Nanobody interface design against a DIAP2-like protein

The target is death-associated inhibitor of apoptosis 2-like from Protostomia, possibly a single domain of it: MILLEKLASLEEENRALKDARSCKVCMRREAVITFLPCGHLATCQYCAPAFRRCIICRKRITAINRIVLA

The starting binder is a nanobody (VHH): QVQLVESGGGLVQPRGSLRLSCAASGFTSSVILVSWYRQAPGKEREMVSTIAIEEDYINYSDSVKGRFTISRDNAKNTVYLHMNSLKPEDTAVYYCNALTQYGRPWGQGTQVTVSS

Modelled complex:
């Protein structure tokens, strides 16, 4: 019982970590686009053009910046 | 909290049509976009279509383009998937998922079966 509960908890945490790094629109590609001026990293390069407002805070997007992941 | 309930699944003949509904309740003003996913037995869950609630964003997977149409009725907090020209390959459990400001809830799914 305790081992099965721990496995389920670890699987949930792993899914949450993967989702946190993913594009919030497609959930397939990594989030690499930062919306400006709010600074939120939210989407992949393919989904970002569809939005005029940040999908996290809804502030208007005036520019984007593509991050380079190490 | 946002709750999602899918409906409209069933058994249908090839080349037939179905309309799925994803009804949202709770803090529905926090919903940013809604996606339909599907999962056939033994396969990975795949995105079918996505619609934004406020923007004019709609996306379809290549496997359903031209056959499926996603739409929304914001007054009813409901997103629809109109499925036409159904094929046996479309047989799956269909799930709706919402991106919200506070999380990404899933519905429990609705079965679509296209007879061969």
């Amino acid at each position: 019982m305790i081992l099965l509960e721990k496995l389920a908890s670890l699987e949930e945490e792993n899914r949450a970590l993967k989702d946190a790094r993913s594009c919030k629109v497609c959930m397939r590609r990594e989030a690499v686009i930062t919306f400006l001026p709010c600074g939120h990293l939210a989407t992949c390069q393919y989904c970002a053009p569809a939005f005029r407002r940040c999908i996290i805070c809804r502030k208007r997007i005036t520019a984007i910046n593509r991050i380079v992941l190490a | 909290q946002v709750q999602l309930v899918e409906s409209g699944g069933g058994l249908v003949q090839p080349r037939g049509s179905l309309r799925l509904s994803c009804a949202a309740s709770g803090f529905t003003s926090s919903v940013i976009l809604v996606s339909w996913y599907r999962q056939a037995p033994g396969k990975e869950r795949e995105m079918v279509s996505t619609i934004a609630i406020e923007e004019d964003y709609i996306n379809y997977s290549d496997s359903v383009k031209g056959r499926f149409t996603i739409s929304r009725d914001n007054a009813k907090n409901t997103v629809y998937l109109h499925m036409n020209s159904l094929k046996p390959e479309d047989t799956a459990v269909y799930y709706c998922n919402a991106l919200t400001q506070y999380g990404r809830p899933w519905g429990q799914g609705t079965q679509v079966t296209v007879s061969s």

The site consists mostly of two looping stretches of the target, Lys24 to Met27 and Phe51 to Arg58, with helical Ala50 alongside. It mixes hydrophobic side chains with basic ones. Every structure and binding outcome described here is computed, and none has been measured. Residues are numbered sequentially along each chain, without an antibody numbering scheme.

In the starting binder, Ile32 and Leu33 of CDR1 rest against target Ile55 and Val25, respectively. In CDR2, Glu54 and Glu55 form salt bridges with target Arg58, Glu55 also meets target Phe51, and Tyr57 lies against target Val25 and Ala50. In CDR3, Leu99 contacts target Lys24, while Arg104 hydrogen-bonds to that lysine's backbone and leans on target Met27. Each design mutates the best binder so far, the incumbent, and is compared with it.

Leu33→Ser + Ser35→Leu + Tyr57→Phe is predicted to be strongly deleterious. All three binder positions border target Val25, Ser35 only marginally, and the mutant has no reliable placement on the target. Serine at 33 removes a hydrophobic side chain from that patch, a plausible cost that cannot be separated from the other changes.

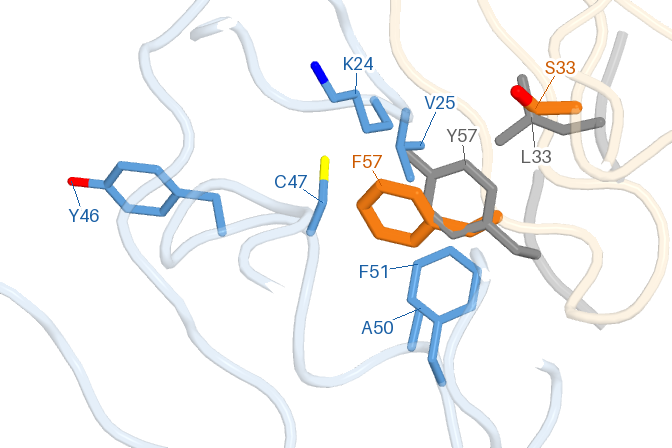
Tyr57→Phe and Leu33→Ser near target Val25, Ala50 and Phe51, with old side chains in gray, new ones in orange and target residues in blue. Here and below, any dashes link polar atoms that lie close in one sampled model; some don't hold up in repeat predictions, and the text doesn't count them.

With Leu33→Met + Ser35→Val, predicted binding is weaker. Both new CDR1 side chains are hydrophobic, yet no dependable complex emerges. Hydrophobic character alone is apparently not enough beside target Val25, where shape may also matter.

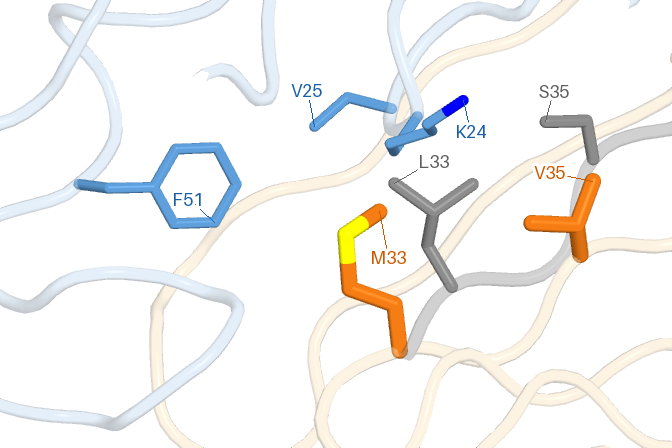
Leu33→Met and Ser35→Val with target Lys24, Val25 and Phe51.

Glu54→Trp + Glu55→Gln comes out ahead in the prediction and becomes the incumbent. CDR2 gives up its salt bridges to target Arg58, and Trp54 lies against that arginine instead. Gln55 keeps the contact with target Phe51 and reaches target Arg53, hydrogen-bonding to its backbone. An indole ring is a good partner for arginine, and a glutamine amide can donate a hydrogen bond where glutamate cannot. Either feature could account for the gain.

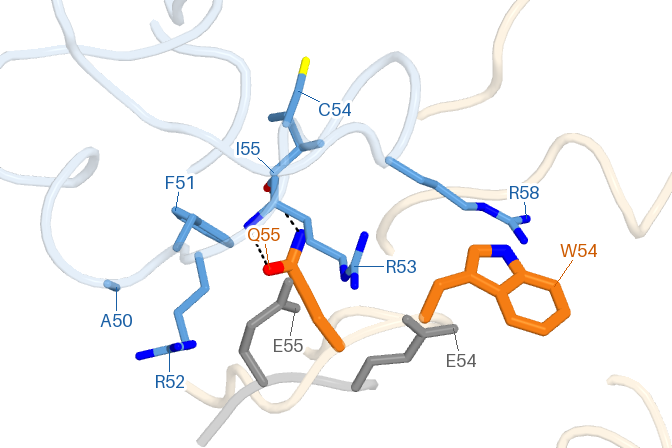
Glu54→Trp and Glu55→Gln with target Phe51, Arg53 and Arg58.

Arg104→Trp ranks far worse. The CDR3 arginine engages the backbone of target Lys24 and contacts target Met27, whereas the tryptophan mutant cannot be placed with any certainty. A rigid ring probably cannot reproduce the reach and hydrogen-bonding geometry of arginine.

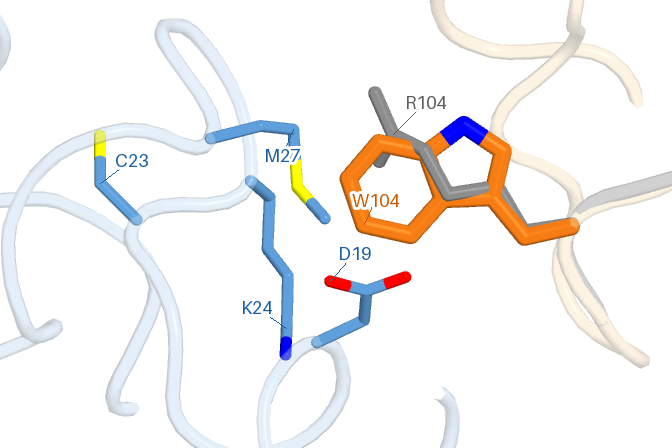
Arg104→Trp laid onto the incumbent's pose, with target Asp19, Lys24 and Met27.

Computed binding goes down with Tyr57→Phe. Either ring at this CDR2 position sits against target Val25, Ala50 and Phe51, so the contacts do not explain the loss. The mutation removes only the hydroxyl, which suggests that this group contributes in some way.

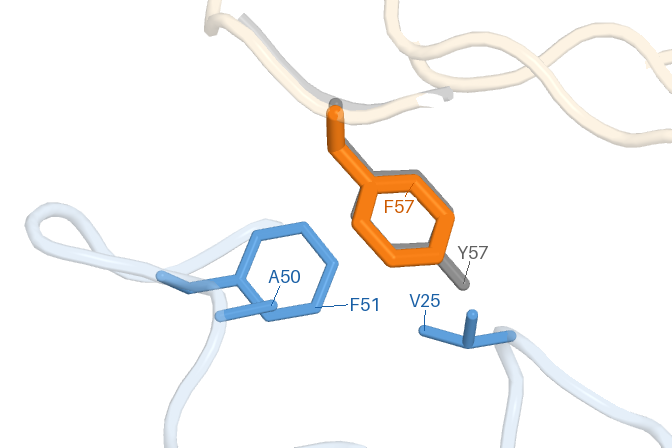
Tyr57→Phe with target Val25, Ala50 and Phe51.

Trp54→Tyr + Gln55→Asn falls far behind in the prediction. These conservative CDR2 changes leave the binding mode unresolved. Tyrosine offers target Arg58 a smaller ring, and asparagine may be too short to reach the backbone of target Arg53, though neither effect is isolated.

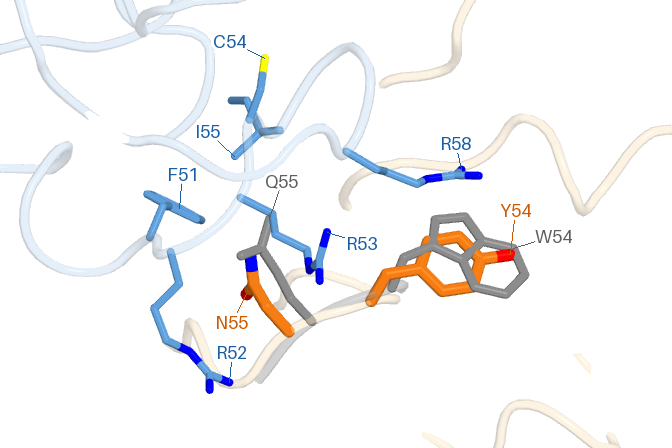
Trp54→Tyr and Gln55→Asn with target Phe51, Arg53 and Arg58.

For Ile32→Trp + Trp54→Gln + Gln101→Phe, predicted binding is much weaker. The design adds bulk where CDR1 meets target Ile55, removes the ring beside target Arg58, and alters a CDR3 residue that has no consistent partner in the incumbent. Crowding or lost aromatic contact could be responsible, but there is no trustworthy complex to distinguish them.

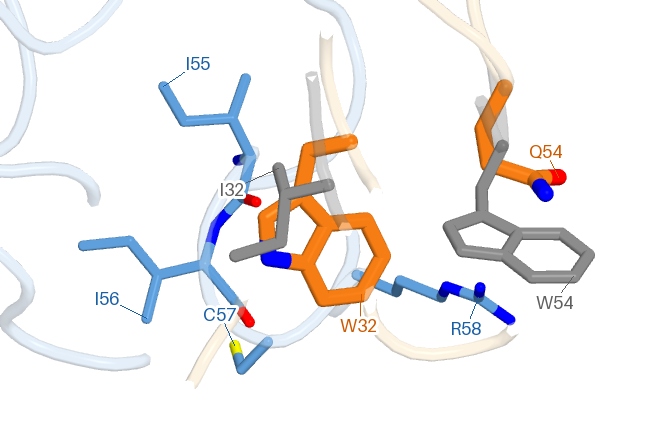
Ile32→Trp and Trp54→Gln with target Ile55, Ile56 and Arg58.

Leu99→Trp sends computed binding sharply down. The CDR3 leucine lies against target Lys24, and with tryptophan the binder finds no well-defined position. The space beside that lysine may be too tight for an indole.

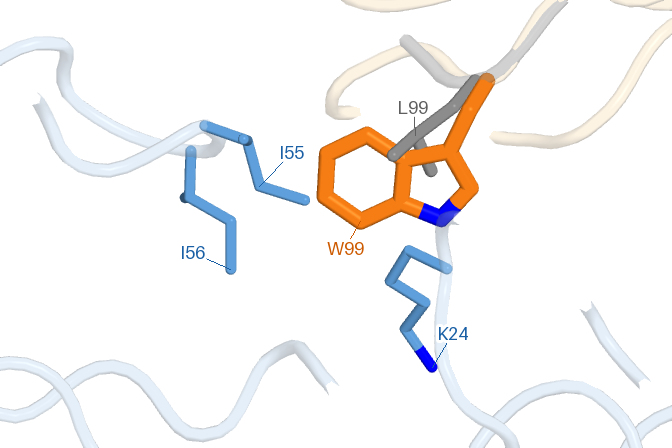
Leu99→Trp with target Lys24, Ile55 and Ile56.

Trp54→Phe + Arg104→Pro is predicted to be highly deleterious. Phenylalanine shrinks the surface available to target Arg58. Proline cannot supply arginine's hydrogen bond to the target Lys24 backbone and may also bend CDR3. These remain inferences, since the mutant's placement is uncertain.

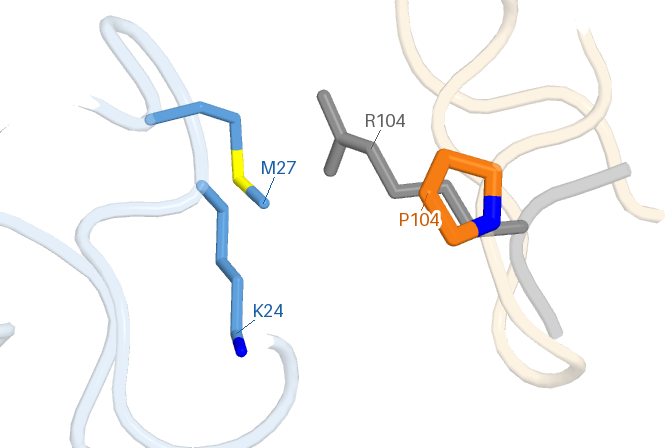
Arg104→Pro with target Lys24 and Met27.

The combination Ile32→Arg + Tyr57→Gln + Leu99→Ile ranks much worse, with no credible bound arrangement. It puts a charge beside hydrophobic target Ile55, takes the ring away from target Val25, Ala50 and Phe51, and changes the branching next to target Lys24. Any of these could disturb the fit.

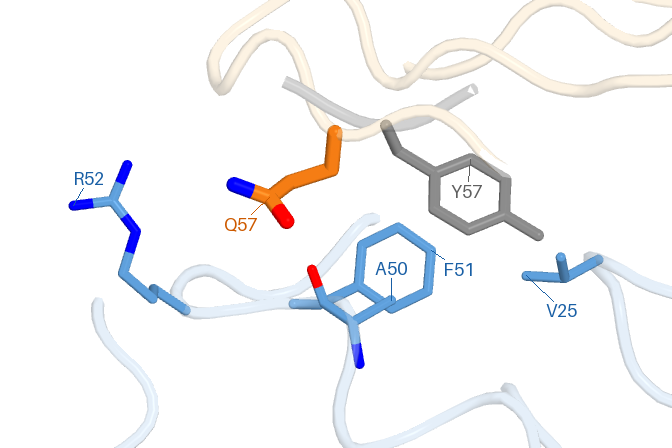
Tyr57→Gln with target Val25, Ala50 and Phe51.

Ile32→Leu + Asp56→Asn + Arg104→Thr comes out behind in the prediction. Binder residue 32 shifts from target Ile55 to Ile56, and CDR2 residue 56 only grazes target Ala50 before and after. The short Thr104 loses both the hydrogen bond to target Lys24 and the contact with target Met27, which looks like the most likely cost.

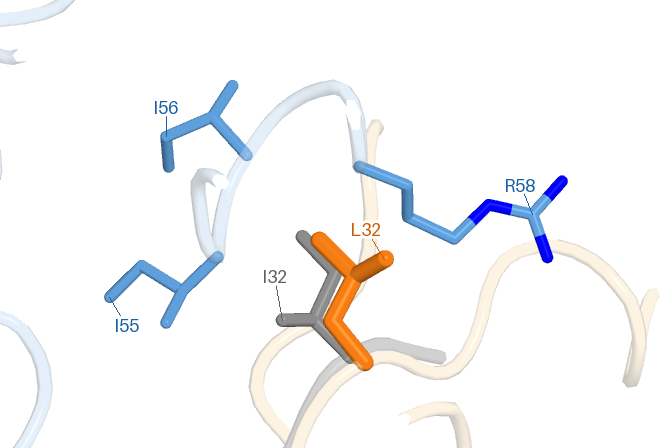
Ile32→Leu with target Ile55, Ile56 and Arg58.

Predicted binding is far weaker for Leu33→Val + Gln55→Tyr + Tyr57→Ser. No clear complex forms in the model. Valine and serine would cover less of the hydrophobic patch around target Val25, and tyrosine replaces the amide that bonds to the target Arg53 backbone, so several losses may add up.

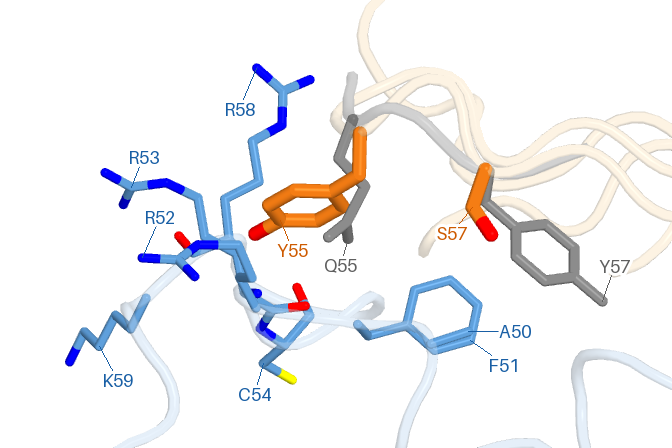
Gln55→Tyr and Tyr57→Ser laid onto the incumbent's pose, with target Ala50, Phe51, Arg53 and Arg58.

Ile32→Leu alone is predicted to be beneficial and is carried forward. The CDR1 side chain again moves from target Ile55 to Ile56, while binder Leu99 loses its close contact with target Lys24. Leucine has the same size as isoleucine but branches farther from the backbone, so the gain probably comes from shape. The result also points to Asp56→Asn or Arg104→Thr as the liability in the earlier design containing Leu32.

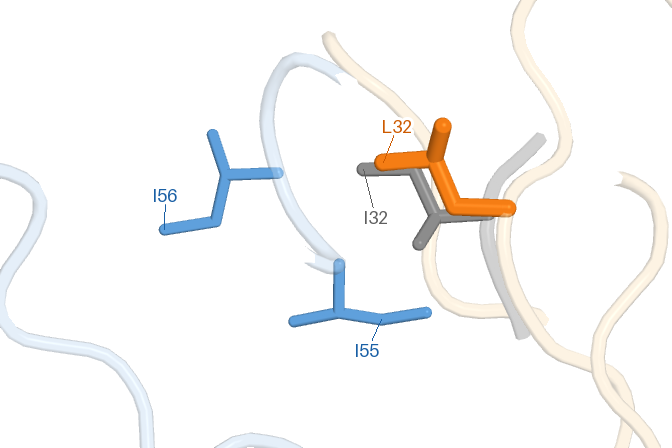
Ile32→Leu with target Ile55 and Ile56.

With Ala52→Met + Tyr57→Phe + Arg104→Ile, computed binding drops steeply and the binder's position becomes uncertain. Ala52 in CDR2 has no regular target contact to lose. The other mutations repeat the unfavorable removal of the Tyr57 hydroxyl and eliminate the side chain that bonds to target Lys24, which may be explanation enough.

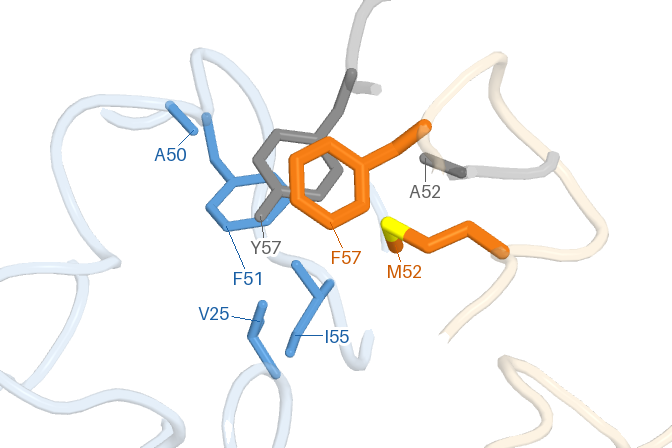
Tyr57→Phe and Ala52→Met with target Val25, Ala50, Phe51 and Ile55.

Leu99→Gln ranks better and joins the incumbent. Leu99 by now only brushes target Lys24 and Ile55, and glutamine restores close contact with the lysine. CDR1 gains too, with Leu32 reaching target Ile55 and Leu33 reaching target Phe51. A slender, polar side chain may suit the lysine's surroundings and let the neighboring loop settle closer.

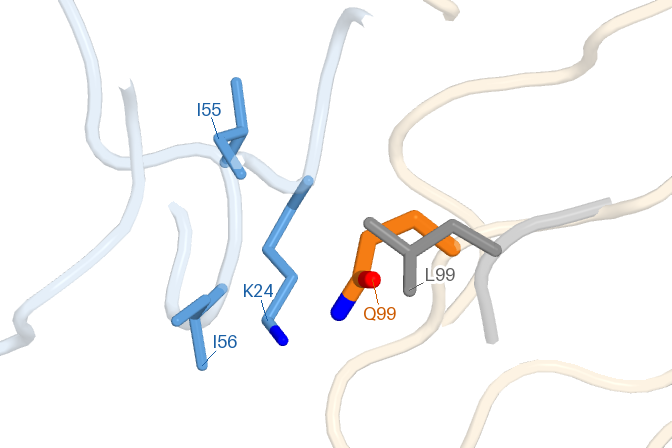
Leu99→Gln with target Lys24, Ile55 and Ile56.

Ser29→Ala + Leu32→Ile + Arg104→Lys comes out far behind in the prediction. CDR1 residue 29 stays at the fringe of target Arg58, and residue 32 meets target Ile55, Ile56 and Arg58 in either form. Lys104 keeps the bond to the target Lys24 backbone but loses target Met27. That loss and the reversal of the favorable Leu32 mutation may both contribute, although the contacts change little for so large a drop.

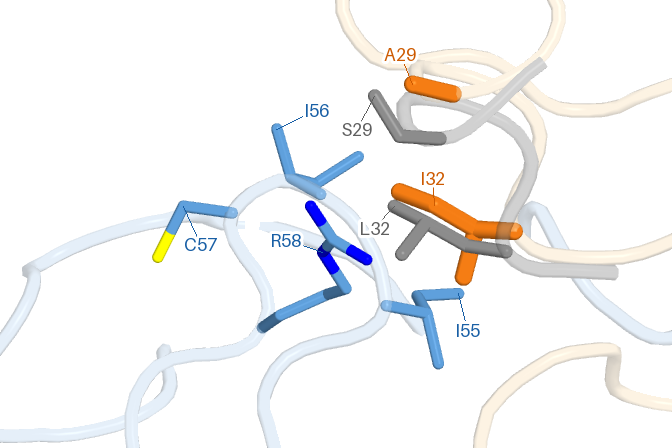
Leu32→Ile and Ser29→Ala with target Ile55, Ile56 and Arg58.

Leu32→Gly + Gln55→Arg + Thr100→Asn is predicted to be severely deleterious, leaving no settled binding mode. Glycine removes the side chain lying against target Ile55, Ile56 and Arg58. Gln55, which now bonds to the backbones of target Arg52 and Arg53, gives way to a positive charge that this basic stretch may repel. Thr100 in CDR3 has no stable target partner.

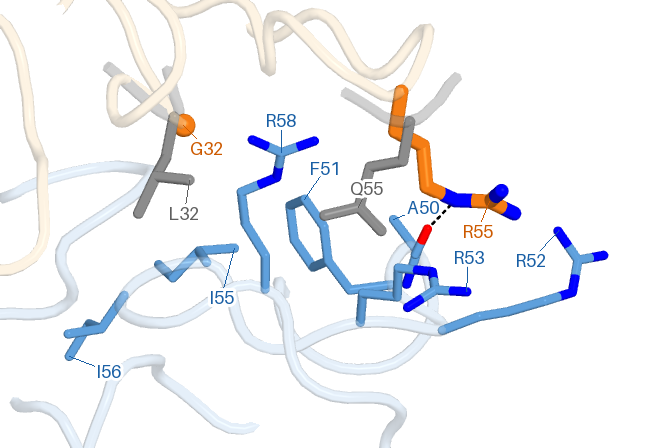
Gln55→Arg and Leu32→Gly with target Arg52, Arg53, Ile55, Ile56 and Arg58.

Leu33→Tyr + Thr100→Ile gives much weaker predicted binding. Leu33 sits among target Val25, Phe51 and Ile55, a hydrophobic cluster that may not accommodate a larger ring with a polar tip. The mutant has no reliable placement, and an effect of Ile100 on CDR3 cannot be excluded.

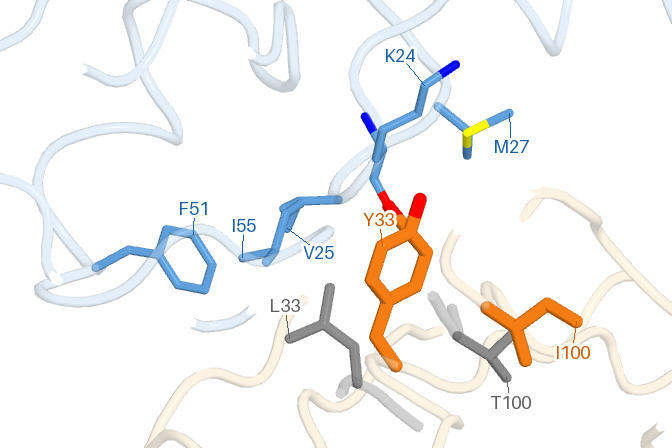
Leu33→Tyr and Thr100→Ile with target Lys24, Val25, Phe51 and Ile55.

With Ser29→Arg + Leu32→Thr + Thr50→Ile, computed binding goes up, and all three mutations are kept. Arg29 hydrogen-bonds through its own backbone to target Arg58, despite bringing like charges together. Thr32 gives up target Ile56, stays against target Ile55 and Arg58, and adds a hydrogen bond to the Ile55 backbone. In CDR2, Ile50 makes firm contact with target Val25, which threonine only skims. Elsewhere, binder Gln101 forms a backbone-to-backbone hydrogen bond with target Ile56 and meets target Cys57, while framework Arg45 comes near target Arg15. The new hydrogen bonds and hydrophobic contact plausibly outweigh the repulsion between arginines, but no single mutation can take the credit.

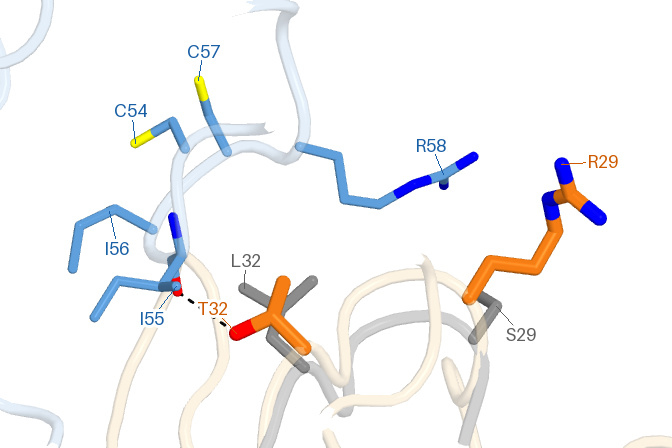
Leu32→Thr and Ser29→Arg with target Ile55, Ile56, Cys57 and Arg58.

This design is the best overall: QVQLVESGGGLVQPRGSLRLSCAASGFTRSVTLVSWYRQAPGKEREMVSIIAIWQDYINYSDSVKGRFTISRDNAKNTVYLHMNSLKPEDTAVYYCNAQTQYGRPWGQGTQVTVSS

It carries Ser29→Arg + Ile32→Thr + Thr50→Ile + Glu54→Trp + Glu55→Gln + Leu99→Gln relative to the starting binder and ranks far better in the prediction. Its interface is modelled with confidence and also includes framework Met47 against target Cys26 and Met27.

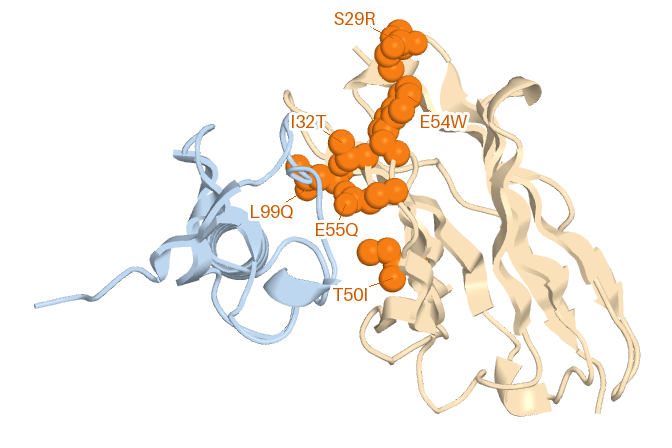
The whole final complex, with the target in pale blue, the binder in pale orange and side chains that differ from the start as orange spheres.

The predictions favor a binder that covers the hydrophobic patch around target Val25, Phe51 and Ile55 and hydrogen-bonds to the nearby loop backbone. Binder Leu33, Ile50 and Tyr57 provide the cover, with tyrosine preferred to phenylalanine at 57. Thr32, Gln55, Arg104 and the main chain of Gln101 provide the bonds to the target backbone. Arginine at 104 also reaches target Met27, and every design replacing it ranks worse. Although the site is basic, aromatic Trp54 with neutral Gln55 is preferred to a pair of glutamates. Position 99 favors glutamine over leucine, and position 32 does best with a modest side chain, either leucine or, alongside Arg29 and Ile50, threonine.

The predictions argue most directly against tryptophan at 99 or 104 and against removing the Tyr57 hydroxyl. With less certainty, because the mutations come in combinations, they also disfavor replacing Leu33, shrinking Trp54, exchanging Gln55 for a shorter, aromatic or positive residue, and putting tryptophan, arginine or glycine at 32.